# Swapping residues in a nanobody against an Xcc1710-like protein

A lone histidine sits on a strand of the target site, among hydrophobic side chains, several acids and a loop arginine. The target is an Xcc1710-like domain-containing protein from Comamonadaceae, and the binder is a nanobody. Every structure and binding effect here is computed, not measured.

Target: MKLQADTPQPTSIIAYGEGWLQLPEHRYEQSVLLTSDGEHHVWACSSFEALTQQQMADLAVVARSAQVVLLGSGKRTRFPPAAWLRPFMAMQVGLESMDTAAACRTFNVLAGEGRKVVAALIVER

Starting nanobody: QLQLVESGGGLVQAGGSMRLSCAASRNVADYFMGWHRQAPGKQRELVAKILPSLTYYADSVKGRFTISRDNTKNTVYLQMNSLKVEDTAVYYCAAYRFFEPDAYWGQGTQVTVSS

The two are predicted to dock like this:
């Protein structure tokens, strides 16, 4: 699916498909962490099944100043165990889990509204 | 408020190794820490970054440089192996948080690689 952003920034998601997503100047064929202020990094989480409690805890720490964190769970909507969300509750950071395609669309909307958003997007082959 | 002090720079021959250290004046476990470098007449460029469970390397240093941190000492390291003359630069330590516009910077340490 191709997405259109009126004022692209380095982490505006301009297209995505099976096993990939495209930023204005970078294509990811692996999991990625994005911020609405333009940071993007490889995220070492190859599938939802490979997601660990420690990775969720680390995400909460690095995203502690975000208004919302989006977990893109890959090809379909899946939710981590409720116990893994405790660090987010302790830091008063909202976490929303959805499939990665939905997370891409939601990220663009929230970032376009000027919100502080972190998206941890699982990109499965 | 947060001060960063680099050390470990100096003169080294091509093919050699060197380790840079960056001591922070307080706890930086929730920062991502990075090394940048600036060669004479060039713009400052990112070399490596580290966060909890995340690392990034510029393509020019992948496989040769390793970033690491010791949170008990508030210190970040850059291990530089297989050094090349083009690695000659002033190396700066930086600390960042997401959604904050300013980074904290050290004063830099010179690395000179001679052929």
């Amino acid at each position: 699916m191709k997405l259109q952003a009126d004022t692209p920034q380095p982490t505006s998601i301009i297209a995505y498909g099976e096993g990939w997503l495209q930023l204005p100047e970078h294509r990811y064929e692996q999991s990625v962490l994005l911020t609405s202020d333009g940071e993007h990094h490889v995220w070492a989480c190859s599938s939802f099944e490979a997601l660990t409690q420690q990775q969720m805890a680390d995400l909460a720490v690095v995203a502690r100043s975000a208004q919302v964190v989006l977990l893109g769970s890959g090809k379909r909507t899946r939710f981590p165990p409720a116990a893994w969300l405790r660090p987010f509750m302790a830091m008063q950071v909202g976490l929303e889990s959805m499939d990665t395609a939905a997370a891409c669309r939601t990220f663009n909307v929230l970032a376009g509204e000027g919100r502080k958003v972190v998206a941890a997007l699982i990109v499965e082959r | 408020q947060l001060q960063l002090v680099e050390s470990g720079g100096g003169l080294v021959q091509a093919g050699g190794s060197m380790r840079l250290s960056c001591a922070a004046s307080r706890n930086v476990a929730d920062y991502f820490m990075g090394w940048h470098r600036q060669a004479p007449g060039k713009q400052r460029e990112l070399v490596a970054k580290i966060l909890p469970s995340l690392t990034y390397y510029a393509d020019s240093v992948k496989g040769r440089f390793t970033i690491s941190r010791d949170n008990t000492k508030n210190t970040v390291y850059l291990q530089m192996n297989s050094l090349k003359v083009e690695d000659t630069a002033v190396y700066y330590c930086a600390a960042y948080r997401f959604f904050e516009p300013d980074a904290y910077w050290g004063q830099g340490t010179q690395v000179t690689v001679s052929s």

Numbering is sequential along each chain, without an antibody scheme. Each step modifies the parent, the best design so far.

## 1. Phe32Trp

Binder Phe32, in CDR1, grazes target Glu39. The Phe32Trp variant is predicted to bind about as strongly as the parent, which stays. The larger ring rests on target His41, but binder Pro52 loses target Val62 and binder Leu54 loses target Trp43, perhaps cancelling the benefit.

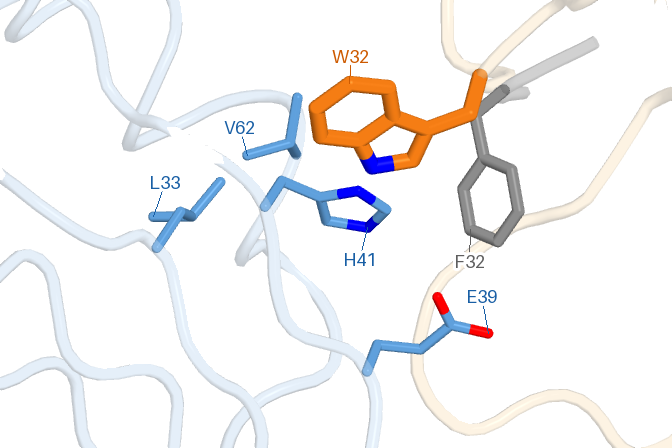
Phe32Trp near target Glu39 and His41, with the old side chain gray, the new one orange and target residues blue. In every panel, a dashed line is a polar contact in that particular model; a bond that most other predictions lack is treated as absent in the text.

## 2. Phe98Val and Phe99Ser

In CDR3, Phe98 touches target Leu33, Thr35, Glu39, His41 and Val62. Binder Phe99 occupies a pocket of target Thr35, Asp37, Ser65, Ala66 and Lys116 to Val118, with a backbone hydrogen bond to Asp37. The predicted outcome is a loss, and the parent stays. No reliable pose emerges. Lost hydrophobic packing is plausible, but neither swap can be singled out.

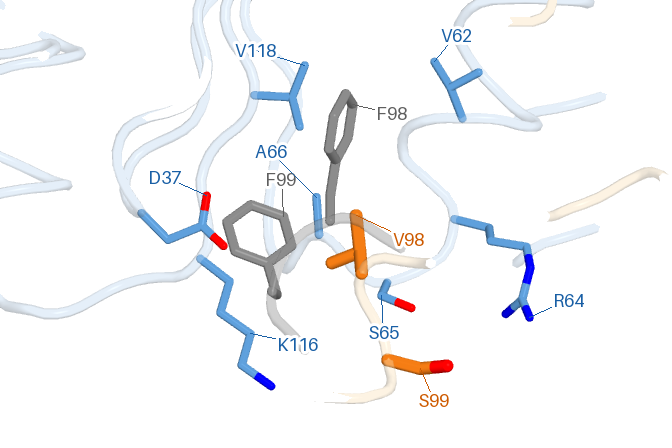
Phe98Val and Phe99Ser laid onto the parent's pose, near target Asp37, Val62 and Val118.

## 3. Leu54Tyr and Phe99Leu

Leu54, in CDR2, leans on target Trp43, while binder Phe99 fills the pocket. With both swaps, predicted binding persists about unchanged, so neither is kept. Tyr54 meets target Val42, and Leu99 retains the pocket contacts without the backbone hydrogen bond. Binder Leu51 gains target His41, and binder Glu100 hydrogen-bonds to target Ser65. The pocket apparently accepts a nonaromatic hydrophobe.

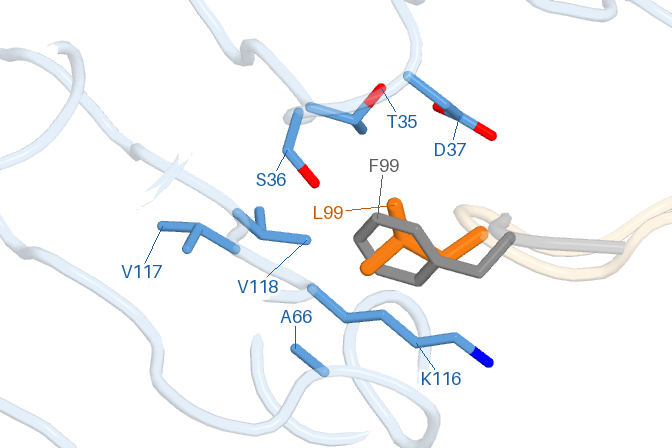
Phe99Leu among target Thr35, Asp37, Ala66 and Val118.

## 4. Asp30Gln and Phe98Met

Asp30, in CDR1, forms a salt bridge with target Arg64, and binder Phe98 lies between the target's strands and helix. This variant seems, in the model, to bind less strongly than the parent and is dropped. Its pose is uncertain. Removing the charge, replacing a rigid ring with a flexible chain, or both could be responsible.

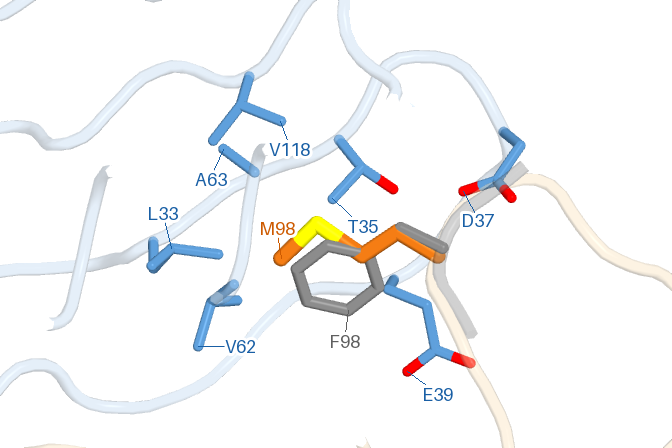
Phe98Met near target Leu33, Thr35, Glu39 and Val62.

## 5. Arg97Gln

Arg97, in CDR3, holds its positive charge close to target Arg64. The computed outcome is a wash, and the parent stays. Neutral Gln97 only brushes that arginine, while binder Asp30 gains a backbone hydrogen bond to it. The repulsion probably costs little.

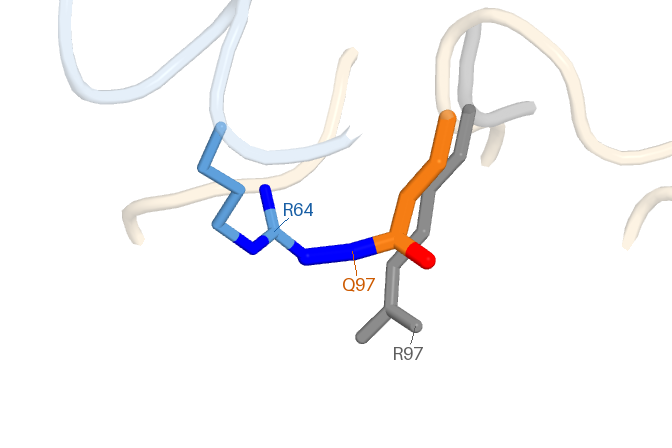
Arg97Gln beside target Arg64.

## 6. Ser53Ala and Phe99Leu

Ser53, in CDR2, hydrogen-bonds to target Asp58, and binder Phe99 sits in the pocket. With these swaps, binding is expected to hold roughly steady, and neither is kept. Ala53 loses the hydrogen bond, while Leu99 preserves the pocket contacts and adds target Ser36. Binder Glu100 again bonds to target Ser65, and binder Phe98 loses target Leu33. These changes may balance.

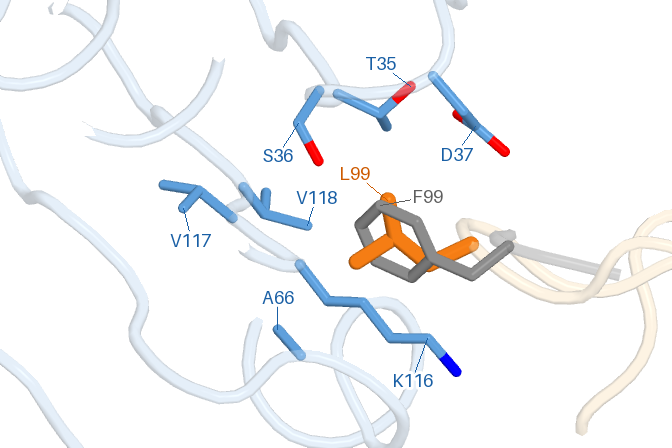
Phe99Leu among target Thr35, Ser36, Asp37 and Val118.

## 7. Arg97Trp

Binder Arg97 still lies near the like charge of target Arg64. The Arg97Trp variant is predicted to bind less strongly than the parent and is discarded. It cannot be placed with confidence. Since glutamine removes the same charge harmlessly, tryptophan's bulk or hydrophobicity is the likelier problem.

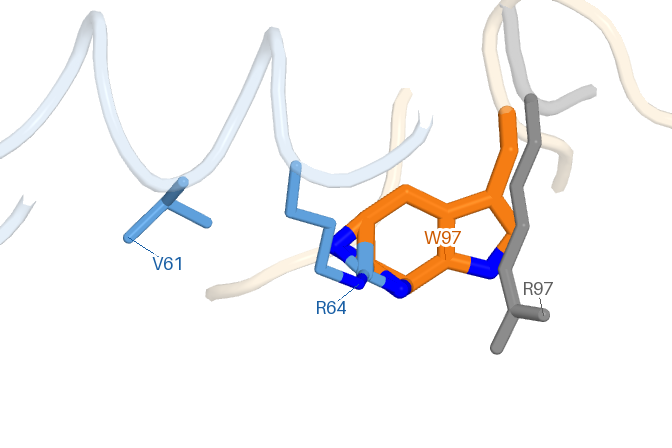
Arg97Trp near target Val61 and Arg64.

## 8. Phe98Tyr and Phe99His

Binder Phe98 covers the target strands around Thr35 and His41, and binder Phe99 fills the adjoining pocket. Against the parent, the modelled outcome is a loss, so both swaps are dropped. The pose is unresolved. Both new rings carry polar groups that may be costly to bury, though their effects are not separated.

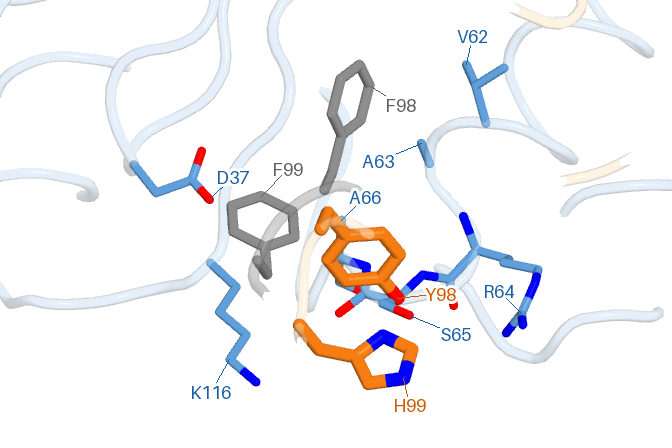
Phe98Tyr and Phe99His laid onto the parent's pose, near target Asp37, Val62 and Ala66.

## 9. Arg97Gln and Phe99Glu

Binder Arg97 neighbors target Arg64, and binder Phe99 touches target Asp37 and the pocket's valines. With both swaps applied, binding is expected to weaken, and the parent stays. There is no dependable pose. Arg97Gln alone makes little difference, so suspicion falls on Glu99, which would bury a negative charge beside an aspartate.

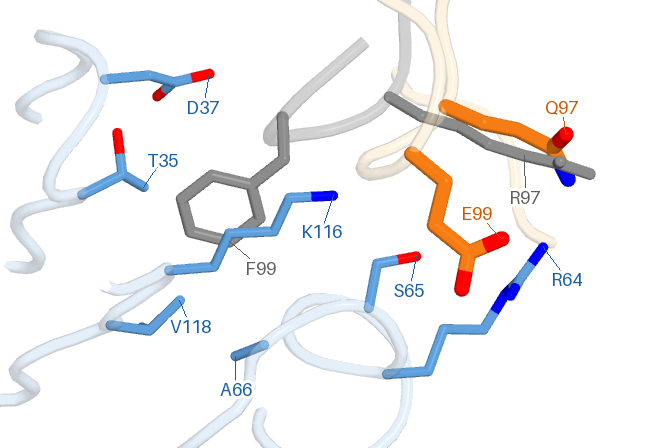
Arg97Gln and Phe99Glu laid onto the parent's pose, near target Asp37, Arg64 and Lys116.

## 10. Phe98Val and Ala103Thr

Binder Phe98 reaches from target Leu33 to Val62, whereas Ala103, also in CDR3, has no lasting target contact. This variant seems, in the model, to bind more strongly, and it becomes the parent. Val98 keeps only target Thr35, Thr103 makes no lasting contact either, and binder Glu100 hydrogen-bonds to target Ser65. A smaller residue at 98 may let the loop settle, though Thr103 could contribute. The loss in step 2 now points toward Ser99.

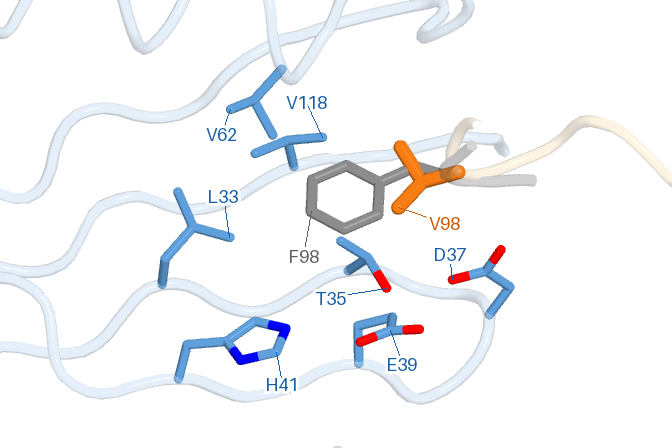
Phe98Val near target Thr35, Glu39, His41 and Val62.

## 11. Pro52Ala

Pro52, in CDR2, rests against Asp58 on the target helix. The predicted outcome is a gain, and Ala52 is carried forward. Alanine keeps that contact, and target Asp58 gains a backbone hydrogen bond with binder Ser53, in place of packing, plus contact with binder Leu54. Binder Leu51 reaches target Val61, while binder Phe32 and Leu54 lose target Val62 and Trp43, respectively. Removing proline's constraint probably helps the loop fit the helix.

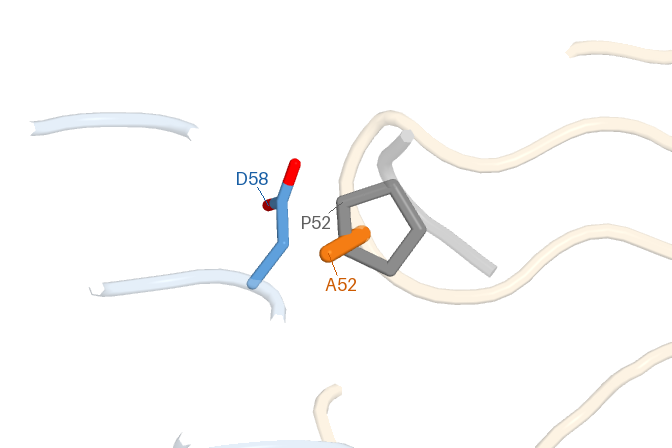
Pro52Ala beside target Asp58.

## 12. Phe32Trp and Arg97Gln

Binder Phe32 now skims target Glu39 and His41, and binder Arg97 has no persistent partner. With both swaps, binding is expected to strengthen, making this the new parent. Trp32 lies against target His41, and binder Lys49 gains packing and a hydrogen bond there. Gln97 remains without a partner. Each swap alone is neutral in the starting design, so the gain may depend on their pairing or on the intervening swaps.

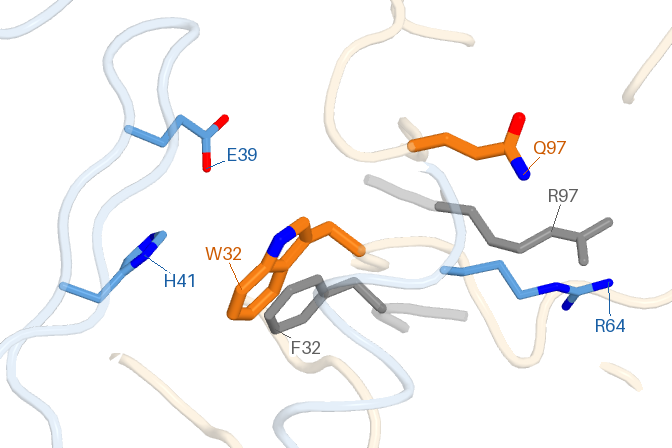
Phe32Trp and Arg97Gln with target Glu39, His41 and Arg64.

## 13. Tyr56Phe and Phe99Ser

Tyr56, in CDR2, contacts target His41 and hydrogen-bonds to the backbone of target Val42. Binder Phe99 still fills the pocket. The variant is predicted to bind far less strongly than the parent and is dropped. No trustworthy pose results. One swap removes a hydrogen-bonding hydroxyl and the other a well-packed ring, and either could matter.

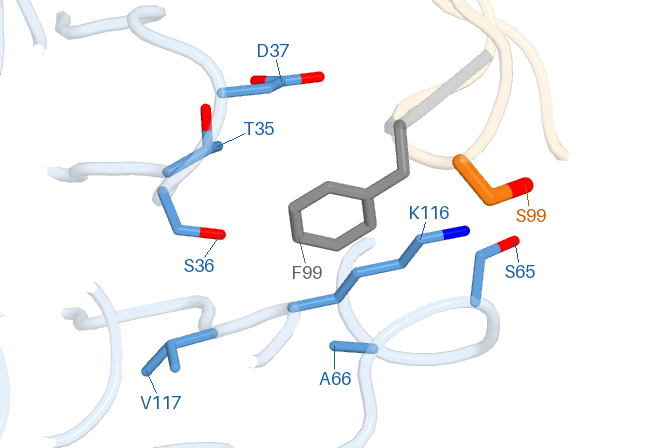
Phe99Ser among target Thr35, Asp37, Ala66 and Val117.

## 14. Leu54Pro and Tyr56Trp

Binder Leu54 now touches target Leu33 and Asp58, while binder Tyr56 holds target His41 and Val42. The computed outcome is a large loss, and the parent stays. The pose shifts, leaving neither new residue in steady contact. Binder Thr55 picks up target His41, but binder Lys49 loses it and binder Leu51 leaves target Val61. Proline's rigidity, tryptophan's size or both may displace CDR2.

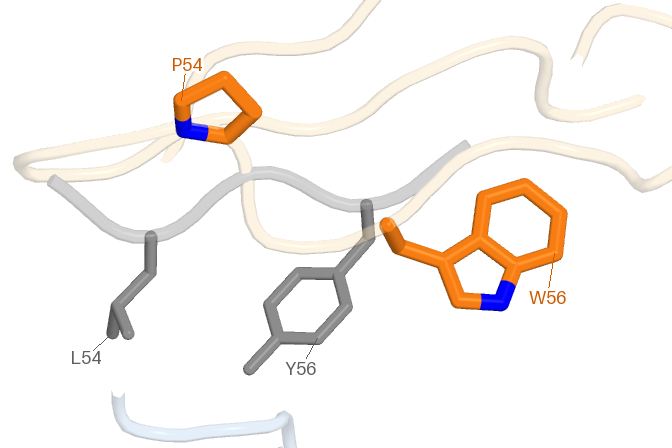
Leu54Pro and Tyr56Trp, with the parent laid onto the variant's pose.

## 15. Val98Leu

Binder Val98 only lightly touches target Thr35, Asp37, Val62 and Ser65. With Val98Leu, predicted binding weakens, so valine stays. Leu98 presses against target Thr35, Glu39 and Val62, but binder Trp32 and Lys49 lose their packing against target His41. Extra bulk here may push neighboring contacts apart, consistent with step 10.

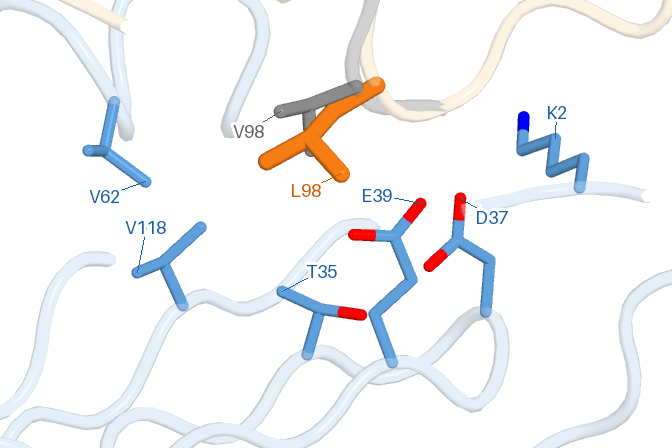
Val98Leu near target Thr35, Glu39 and Val62.

## 16. Leu51Met and Tyr56His

Leu51, in CDR2, covers target Val61 and Val62, and binder Tyr56 engages target His41 and Val42. The variant seems, by prediction, to bind less strongly than the parent and is not kept. Met51 retains both valines, whereas His56 hardly reaches the target histidine and lacks the backbone hydrogen bond. That suggests the shorter ring is at fault, although neither swap is tested alone.

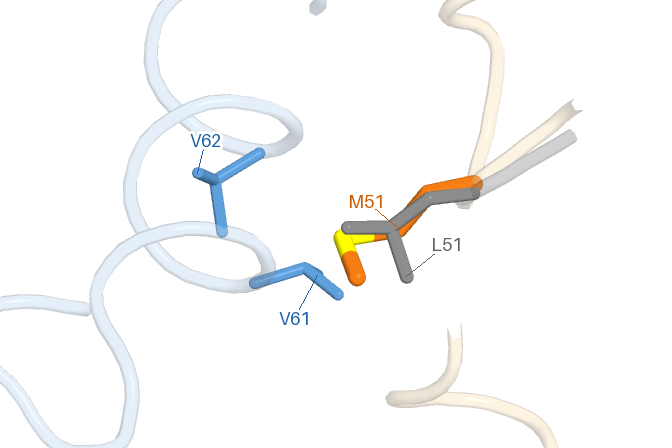
Leu51Met beside target Val61 and Val62.

## What this target wants from a binder

The best design comes from step 12 and carries Phe32Trp, Pro52Ala, Arg97Gln, Phe98Val and Ala103Thr. It is predicted to bind far better than the start, with a confidently modelled interface.

Final nanobody: QLQLVESGGGLVQAGGSMRLSCAASRNVADYWMGWHRQAPGKQRELVAKILASLTYYADSVKGRFTISRDNTKNTVYLQMNSLKVEDTAVYYCAAYQVFEPDTYWGQGTQVTVSS

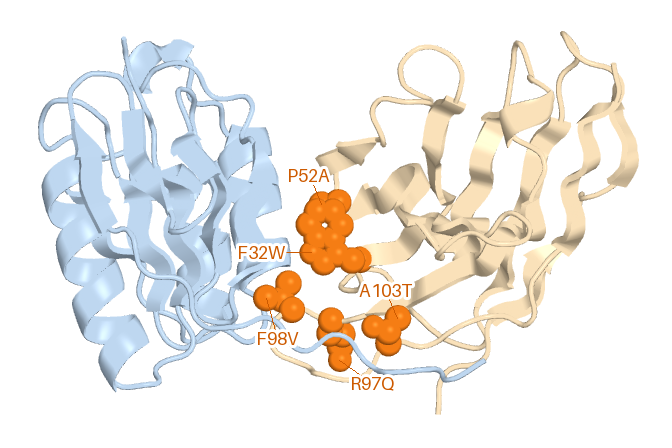
The final complex, with the target pale blue, the binder pale orange and side chains that differ from the start as orange spheres.

In CDR3, the predictions favor a hydrophobe at 99 for the pocket around target Ala66 and Val118: phenylalanine, with leucine apparently tolerated. They favor compact valine at 98 and accept glutamine at 97.

Along the target strand, the favored arrangement surrounds His41 with binder Trp32, Lys49 and Tyr56, whose hydroxyl can reach the target backbone. Target Glu39 takes a salt bridge from binder Lys49 and a hydrogen bond from binder Tyr96. At the helix, binder Leu51, Ala52 and Leu54 supply nonpolar packing, and binder Ser53 hydrogen-bonds to target Gln54 and Asp58. Binder Asp30 pairs with target Arg64.

The predictions disfavor tryptophan at 97 and leucine at 98. On the weaker evidence of paired swaps, they also argue against polar or charged residues at 99, proline at 54 and replacing Tyr56.